Biochemist: The site on 23742_t:CDS:1, a Glomeromycetes protein, mixes greasy helical side chains with charged ones, next to loops and strands. How does a minibinder cover the grease and still satisfy the polar groups?

The target is MTRYSEDLHHFEHKLKNTFDDFLKKIGLYNSDDENREGNCNEKRIIYFSPRLDFHENDKEYVILTELPGIEKEEIRVELKDDDRVLNISGEIKQDEKLEKGKAHLLERRYGRFHRSIVLSENVNPDGITANFHDGVLKLIILKQEPTKTKKVSIL

The starting binder is PSEELFRRIAKARGLDPNSDDPDIRLMAEALRRNVRYMERKLSPAGLRELEENIDEYAPHMADLVIEQFAEFKRQ

Here is the predicted structure of the unmutated complex.
Amino acid sequence: MTRYSEDLHHFEHKLKNTFDDFLKKIGLYNSDDENREGNCNEKRIIYFSPRLDFHENDKEYVILTELPGIEKEEIRVELKDDDRVLNISGEIKQDEKLEKGKAHLLERRYGRFHRSIVLSENVNPDGITANFHDGVLKLIILKQEPTKTKKVSIL
Amino acid sequence: PSEELFRRIAKARGLDPNSDDPDIRLMAEALRRNVRYMERKLSPAGLRELEENIDEYAPHMADLVIEQFAEFKRQ
Repeated sequence: MTRYSEDLHHFEHKLKNTFDDFLKKIGLYNSDDENREGNCNEKRIIYFSPRLDFHENDKEYVILTELPGIEKEEIRVELKDDDRVLNISGEIKQDEKLEKGKAHLLERRYGRFHRSIVLSENVNPDGITANFHDGVLKLIILKQEPTKTKKVSIL
Repeated sequence: PSEELFRRIAKARGLDPNSDDPDIRLMAEALRRNVRYMERKLSPAGLRELEENIDEYAPHMADLVIEQFAEFKRQ
């Protein structure tokens, strides 16, 4: 048994629980006939993926995310997993006037969003700047300087 | 079938099963196996709903893989 095969087995199992929870939240998990006819009053969670550019140069990562119609205070930006995974999340709500009437064309994206971006190098969490202007979130993420390796001399 | 669902979800975040990054390969294969599991467990109506709305669900499902993988690596 290889380490890869053991890791795959364990991660597959953990991911299964996460996907079961997700399917339940969005109403696709049908485990109970009592609820099958449908408690149609329960609101489905709608998700979308905002359009995003991910760019890299020698000093930094640059990320641009289109999030029209959200206030900057409603956007969450988190750096996790020892400064390697960047999460951008929030919710863009549909206009209340669209709840009634006849829809002829619905192309705009709305709902909850969560973008996870795996960075190839650890970054300095203190070197992240964020700007939100004209519905575009701009993140500039400085790369961490290489840590000096200290060799101990044997005398 | 489940392979097309896998491809749509994986493409949303670059979870390429042929990546030269072993972490990405592991995430992609775990995703593939879980999509097969979902296809077997969902009712026909549930599976149809997932397939018809995959563009809405795929980016979030891929993000869940990445987030869970980050937690997995911490253990």

Structural biologist: Its second and third helices do most of the covering. Every structure and outcome here is computed, and none is measured.

Biochemist: Round one puts N34R in the binder's second helix. Is predicted binding better or worse?

Structural biologist: Worse. Asparagine hydrogen-bonds to the backbone of target E12 and K16. Arginine gains a salt bridge to E12 but loses both bonds, apparently a poor exchange.

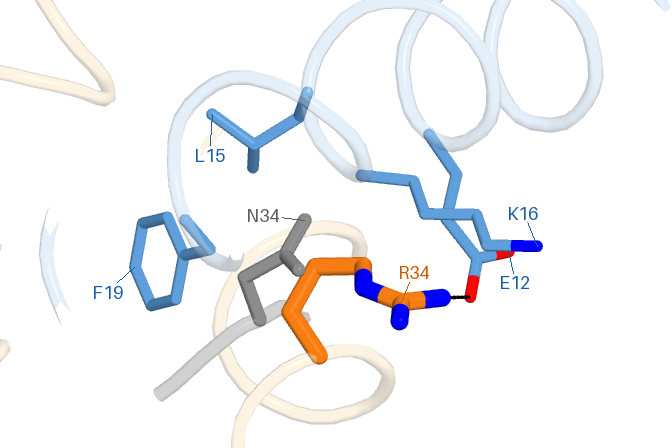
N34R beside target E12, L15, K16 and F19, with the old side chain gray, the new orange and the target blue. Dashes in these pictures mark polar contacts in a single prediction; the text goes by what most predictions agree on, which may be fewer bonds.

Biochemist: Does L26I, in the same helix, impair predicted binding?

Structural biologist: Yes. Leucine lies against target Y4, D7, L8 and F11. Isoleucine misses D7, and binder E29 and R33 lose packing too, so branching nearer the backbone may fit poorly.

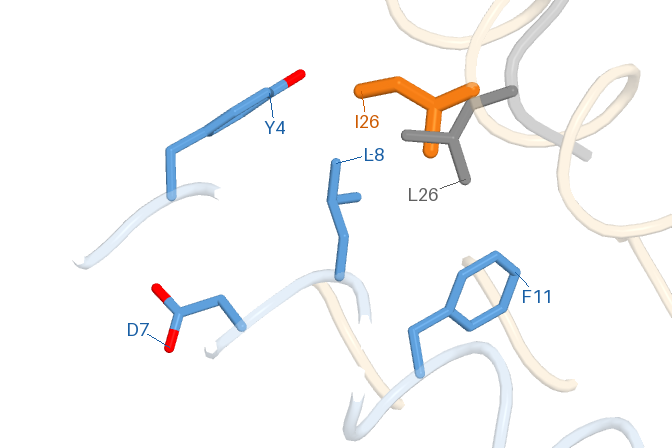
L26I with target Y4, D7, L8 and F11.

Biochemist: True or false: D63E, in the third helix, costs binding.

Structural biologist: False; predicted binding is retained. Aspartate touches target H114, R115 and S116 and bonds to the S116 backbone. The longer glutamate trades all that for a salt bridge to R115.

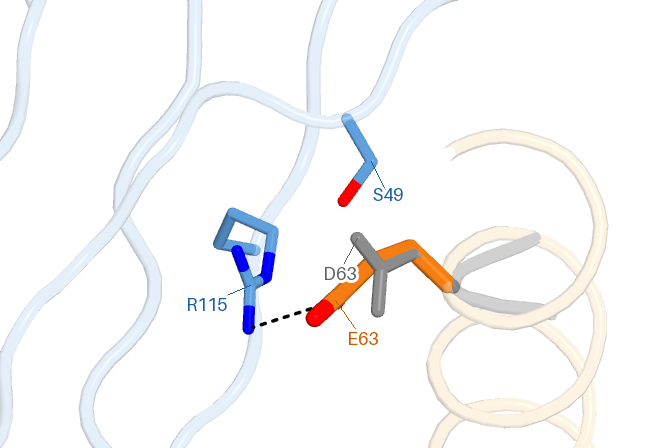
D63E near target S49 and R115, with the old binder laid onto the new pose.

Biochemist: Does D63Q come out better or worse?

Structural biologist: Neither; the prediction is about level. The pose moves and the neutral glutamine finds no lasting partner, suggesting that the aspartate's contacts are dispensable.

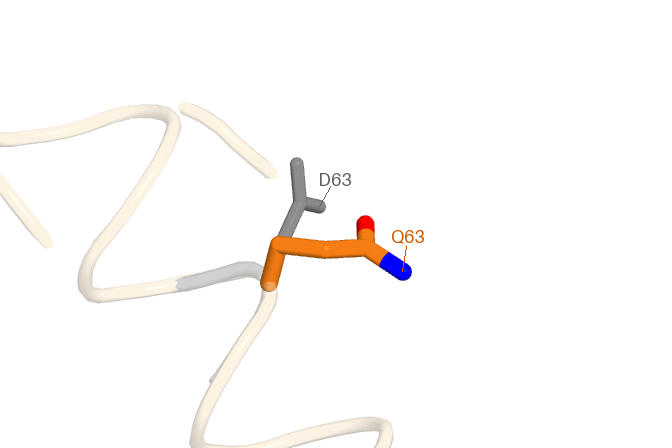
D63Q, with the old binder laid onto the new pose and no target residue near enough to draw.

Biochemist: Is binding impaired by M61L with F72Y, both in the third helix?

Structural biologist: Yes, severely, in the prediction. Leucine keeps methionine's contacts with target F19 and F22. Tyrosine keeps target D7 and F11 but loses H10 and K14, and the pose changes. Its added hydroxyl may be unwelcome, but either substitution could be responsible.

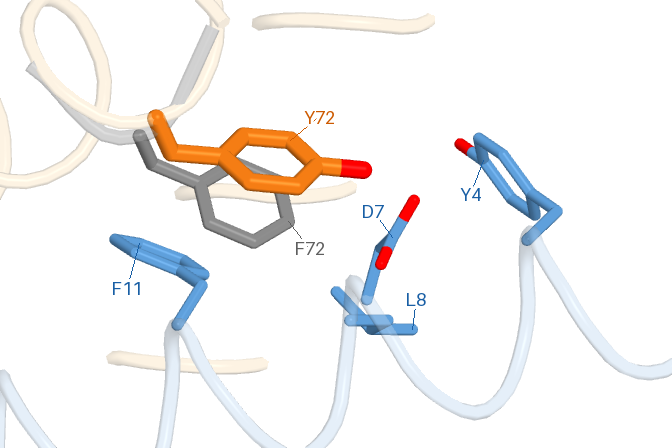
F72Y with target Y4, D7, L8 and F11, the old binder laid onto the new pose.

Biochemist: True or false: M38I in the second helix, with Q68E in the third, loses binding.

Structural biologist: False; predicted binding improves, and both enter the running best. Isoleucine adds target F19 to methionine's contact with L23. Glutamate keeps the hydrogen bond to target T18 and now touches K14 and L15 as well as F11. More buried hydrophobic surface or an acid near lysine could each help; this round cannot separate them.

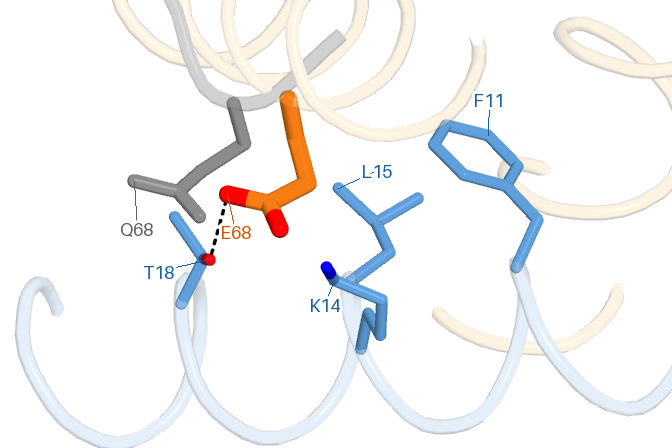
Q68E among target F11, K14, L15 and T18.

Biochemist: Is L26M better or worse than that new running best?

Structural biologist: About the same, as modelled. The flexible methionine loses target F11 but gains a hydrogen bond from its backbone to Y4, perhaps in compensation. Leucine stays.

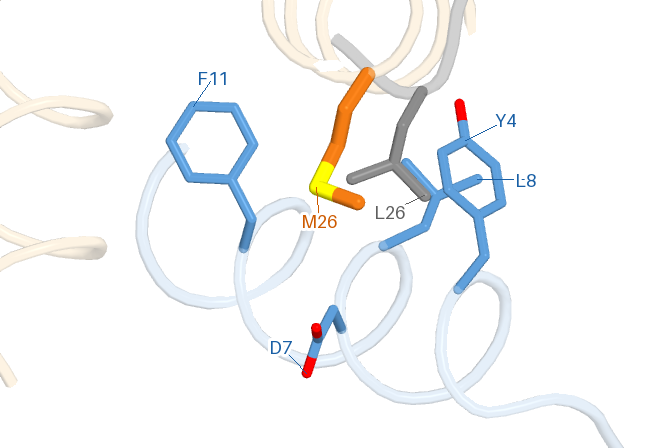
L26M with target Y4, D7, L8 and F11.

Biochemist: Does N34Q impair binding?

Structural biologist: Yes, the predicted loss is large. Glutamine still rests on target L15, K16 and F19, but both backbone bonds disappear. One extra carbon seems to misplace the amide.

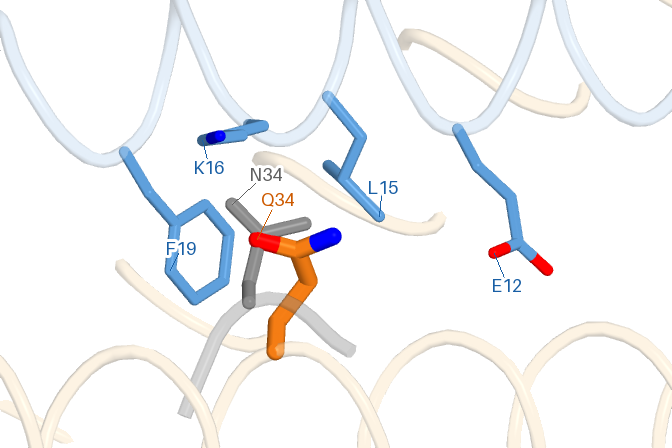
N34Q with target E12, L15, K16 and F19.

Biochemist: True or false: S43A in a binder loop, with H60M in the third helix, costs binding.

Structural biologist: False; predicted binding holds, without a gain. Alanine gives up serine's hydrogen bond to target S31. Methionine keeps target F22 and Y47, exchanging histidine's packing and backbone bond at H114 for contact with F48. Neither is carried forward.

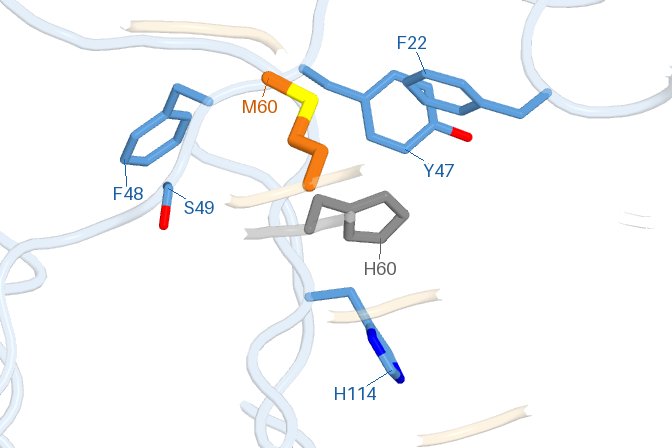
H60M with target F22, Y47, F48, S49 and H114.

Biochemist: And N34H, better or worse?

Structural biologist: Much worse, by prediction. Histidine bonds to target E12 but not to the K16 backbone. As with glutamine, binder L26 loses target Y4 and D7, so extra bulk may disturb how the helix sits.

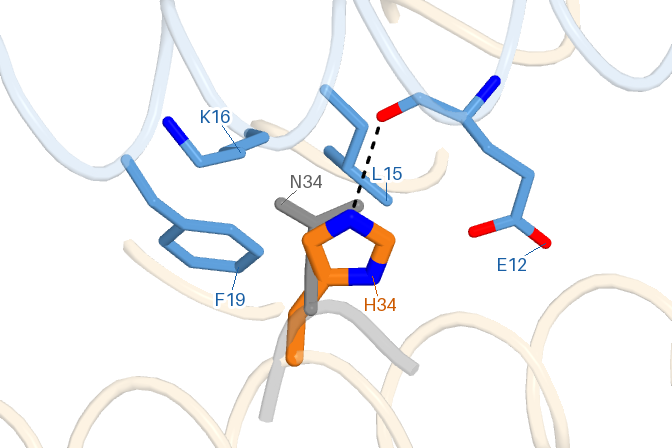
N34H with target E12, L15, K16 and F19.

Biochemist: Is binding impaired by G46S, in the third helix?

Structural biologist: Not at all; it is predicted to strengthen, and serine joins the running best. Glycine only grazes target L28 and S31. Serine nestles against L28 and bonds to its backbone, plausibly anchoring that loop, although binder L42 loses touch with L28.

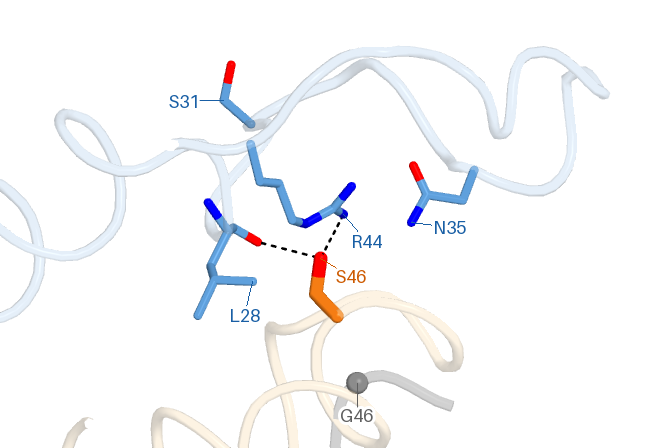
G46S with target L28, S31, N35 and R44.

Biochemist: True or false: L26F with H60I costs binding.

Structural biologist: True; predicted binding falls sharply. Phenylalanine keeps all of leucine's partners. Isoleucine gains target F48 but loses hydrogen bonds to Y47 and the H114 backbone, while binder E56 loses backbone bonds to target S49. Those losses may matter, but I cannot apportion the blame.

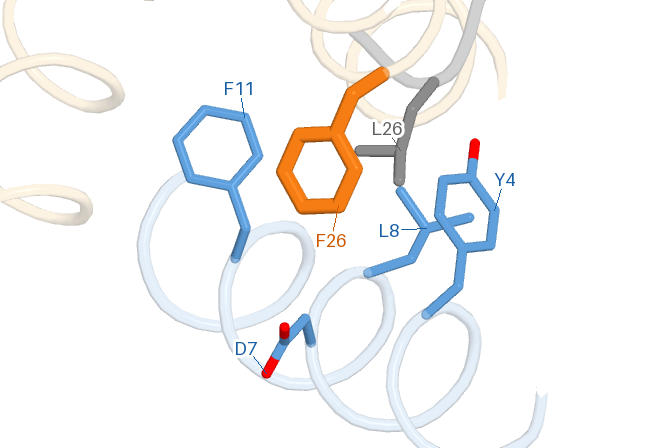
L26F with target Y4, D7, L8 and F11.

Biochemist: Is Y37R, in the second helix, better or worse?

Structural biologist: Worse, as computed. Tyrosine lies against target K16. Arginine bridges to target D20 but brings positive charge close to that lysine, which may offset the gain. The binder's backbone bonds to target S49 also go.

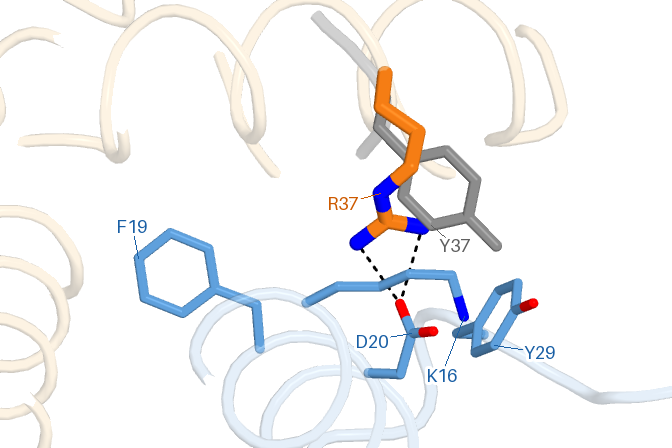
Y37R with target K16, F19, D20 and Y29.

Biochemist: Does L26M impair binding now that the running best carries S46?

Structural biologist: Yes, this time predicted binding drops. Methionine again misses target F11, now without the bond to Y4, and binder E56 loses its hold on target F48 and S49. Tolerance apparently depends on the surrounding design.

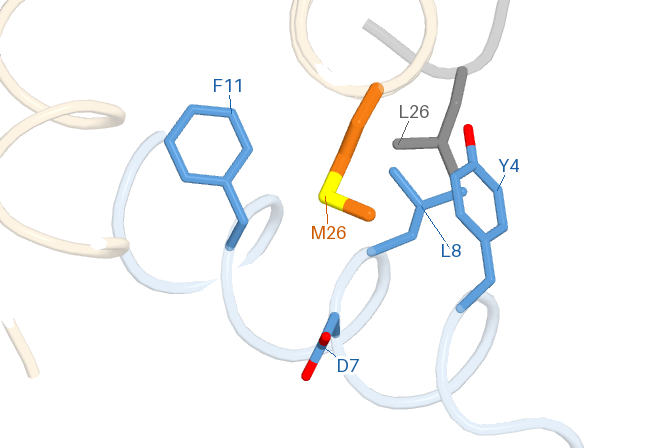
L26M with target Y4, D7, L8 and F11.

Biochemist: True or false: A45Y with F72L, both in the third helix, costs binding.

Structural biologist: True, in the prediction. Neither residue at binder position 45 makes lasting contact. The smaller leucine keeps target H10 and F11 but loses D7 and K14. Reduced coverage is a plausible cause, though the substitutions are not tested apart.

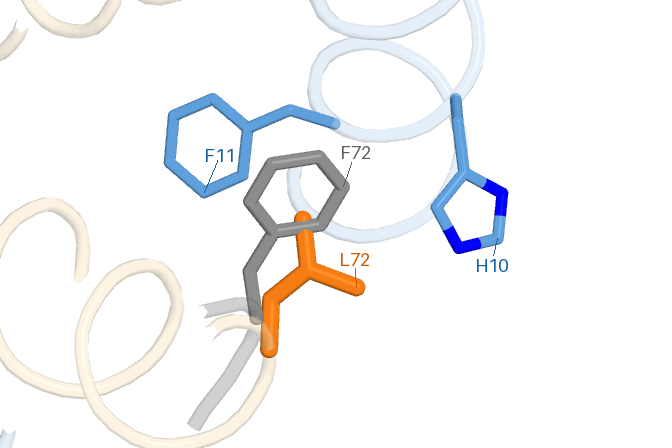
F72L with target H10 and F11, the old binder laid onto the new pose.

Biochemist: Is E56D, in the third helix, better or worse?

Structural biologist: Better, as predicted, so it is kept. Aspartate retains the salt bridge to target R109, the F48 contact and its own backbone's bonds to S49, while losing a side-chain bond to S49 and packing on R109. Binder H60 gains a backbone bond to target S49. The shorter acid may let the chains sit closer, but the contacts do not fully explain the gain.

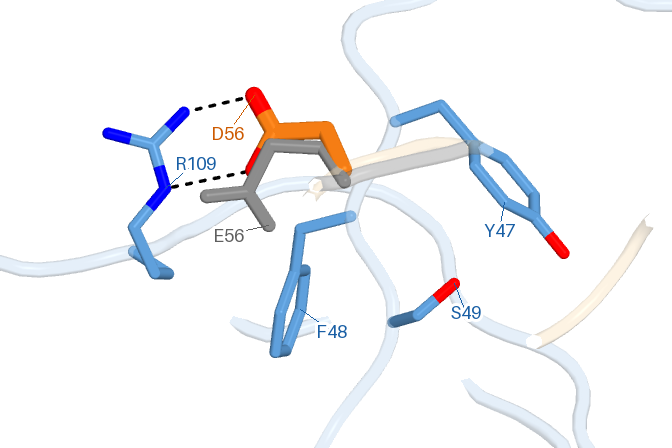
E56D with target Y47, F48, S49 and R109.

Biochemist: Which design is best overall?

Structural biologist: The one carrying M38I, G46S, E56D and Q68E. It is predicted to bind far better than the start, with a confidently modelled interface.

Its sequence is PSEELFRRIAKARGLDPNSDDPDIRLMAEALRRNVRYIERKLSPASLRELEENIDDYAPHMADLVIEEFAEFKRQ

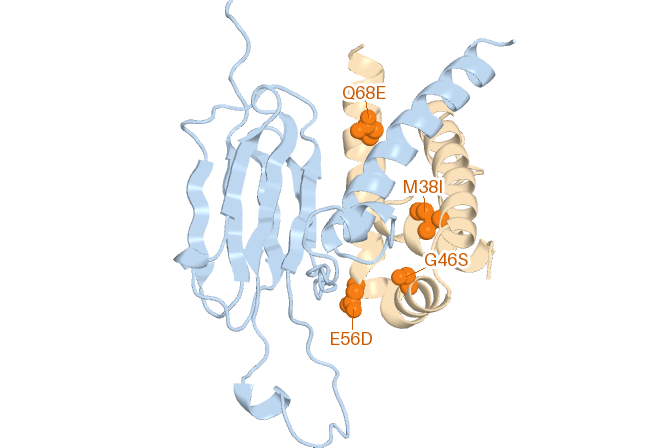
The final complex, target pale blue and binder pale orange, with side chains that differ from the start as orange spheres.

Biochemist: So what does this target want?

Structural biologist: The predictions favor hydrophobic cover over target F11, L15, F19 and F22, supplied by binder L26, I38, M61, L64, V65, F69 and F72, though several of these are untested. Binder position 34 prefers asparagine, whose short amide reaches two backbone sites. Short polar groups also suit the target's loops: binder S46 at L28, and D56 near R109. Binder E68, at target K14 and T18, is favored as a pair with I38, while position 63 is tolerant.

On the binder, the predictions argue against larger residues at 34, arginine at 37 and replacing leucine at 26, and, less certainly, against replacing phenylalanine at 72. They give no reason to sacrifice a well-fitted contact just to add a salt bridge.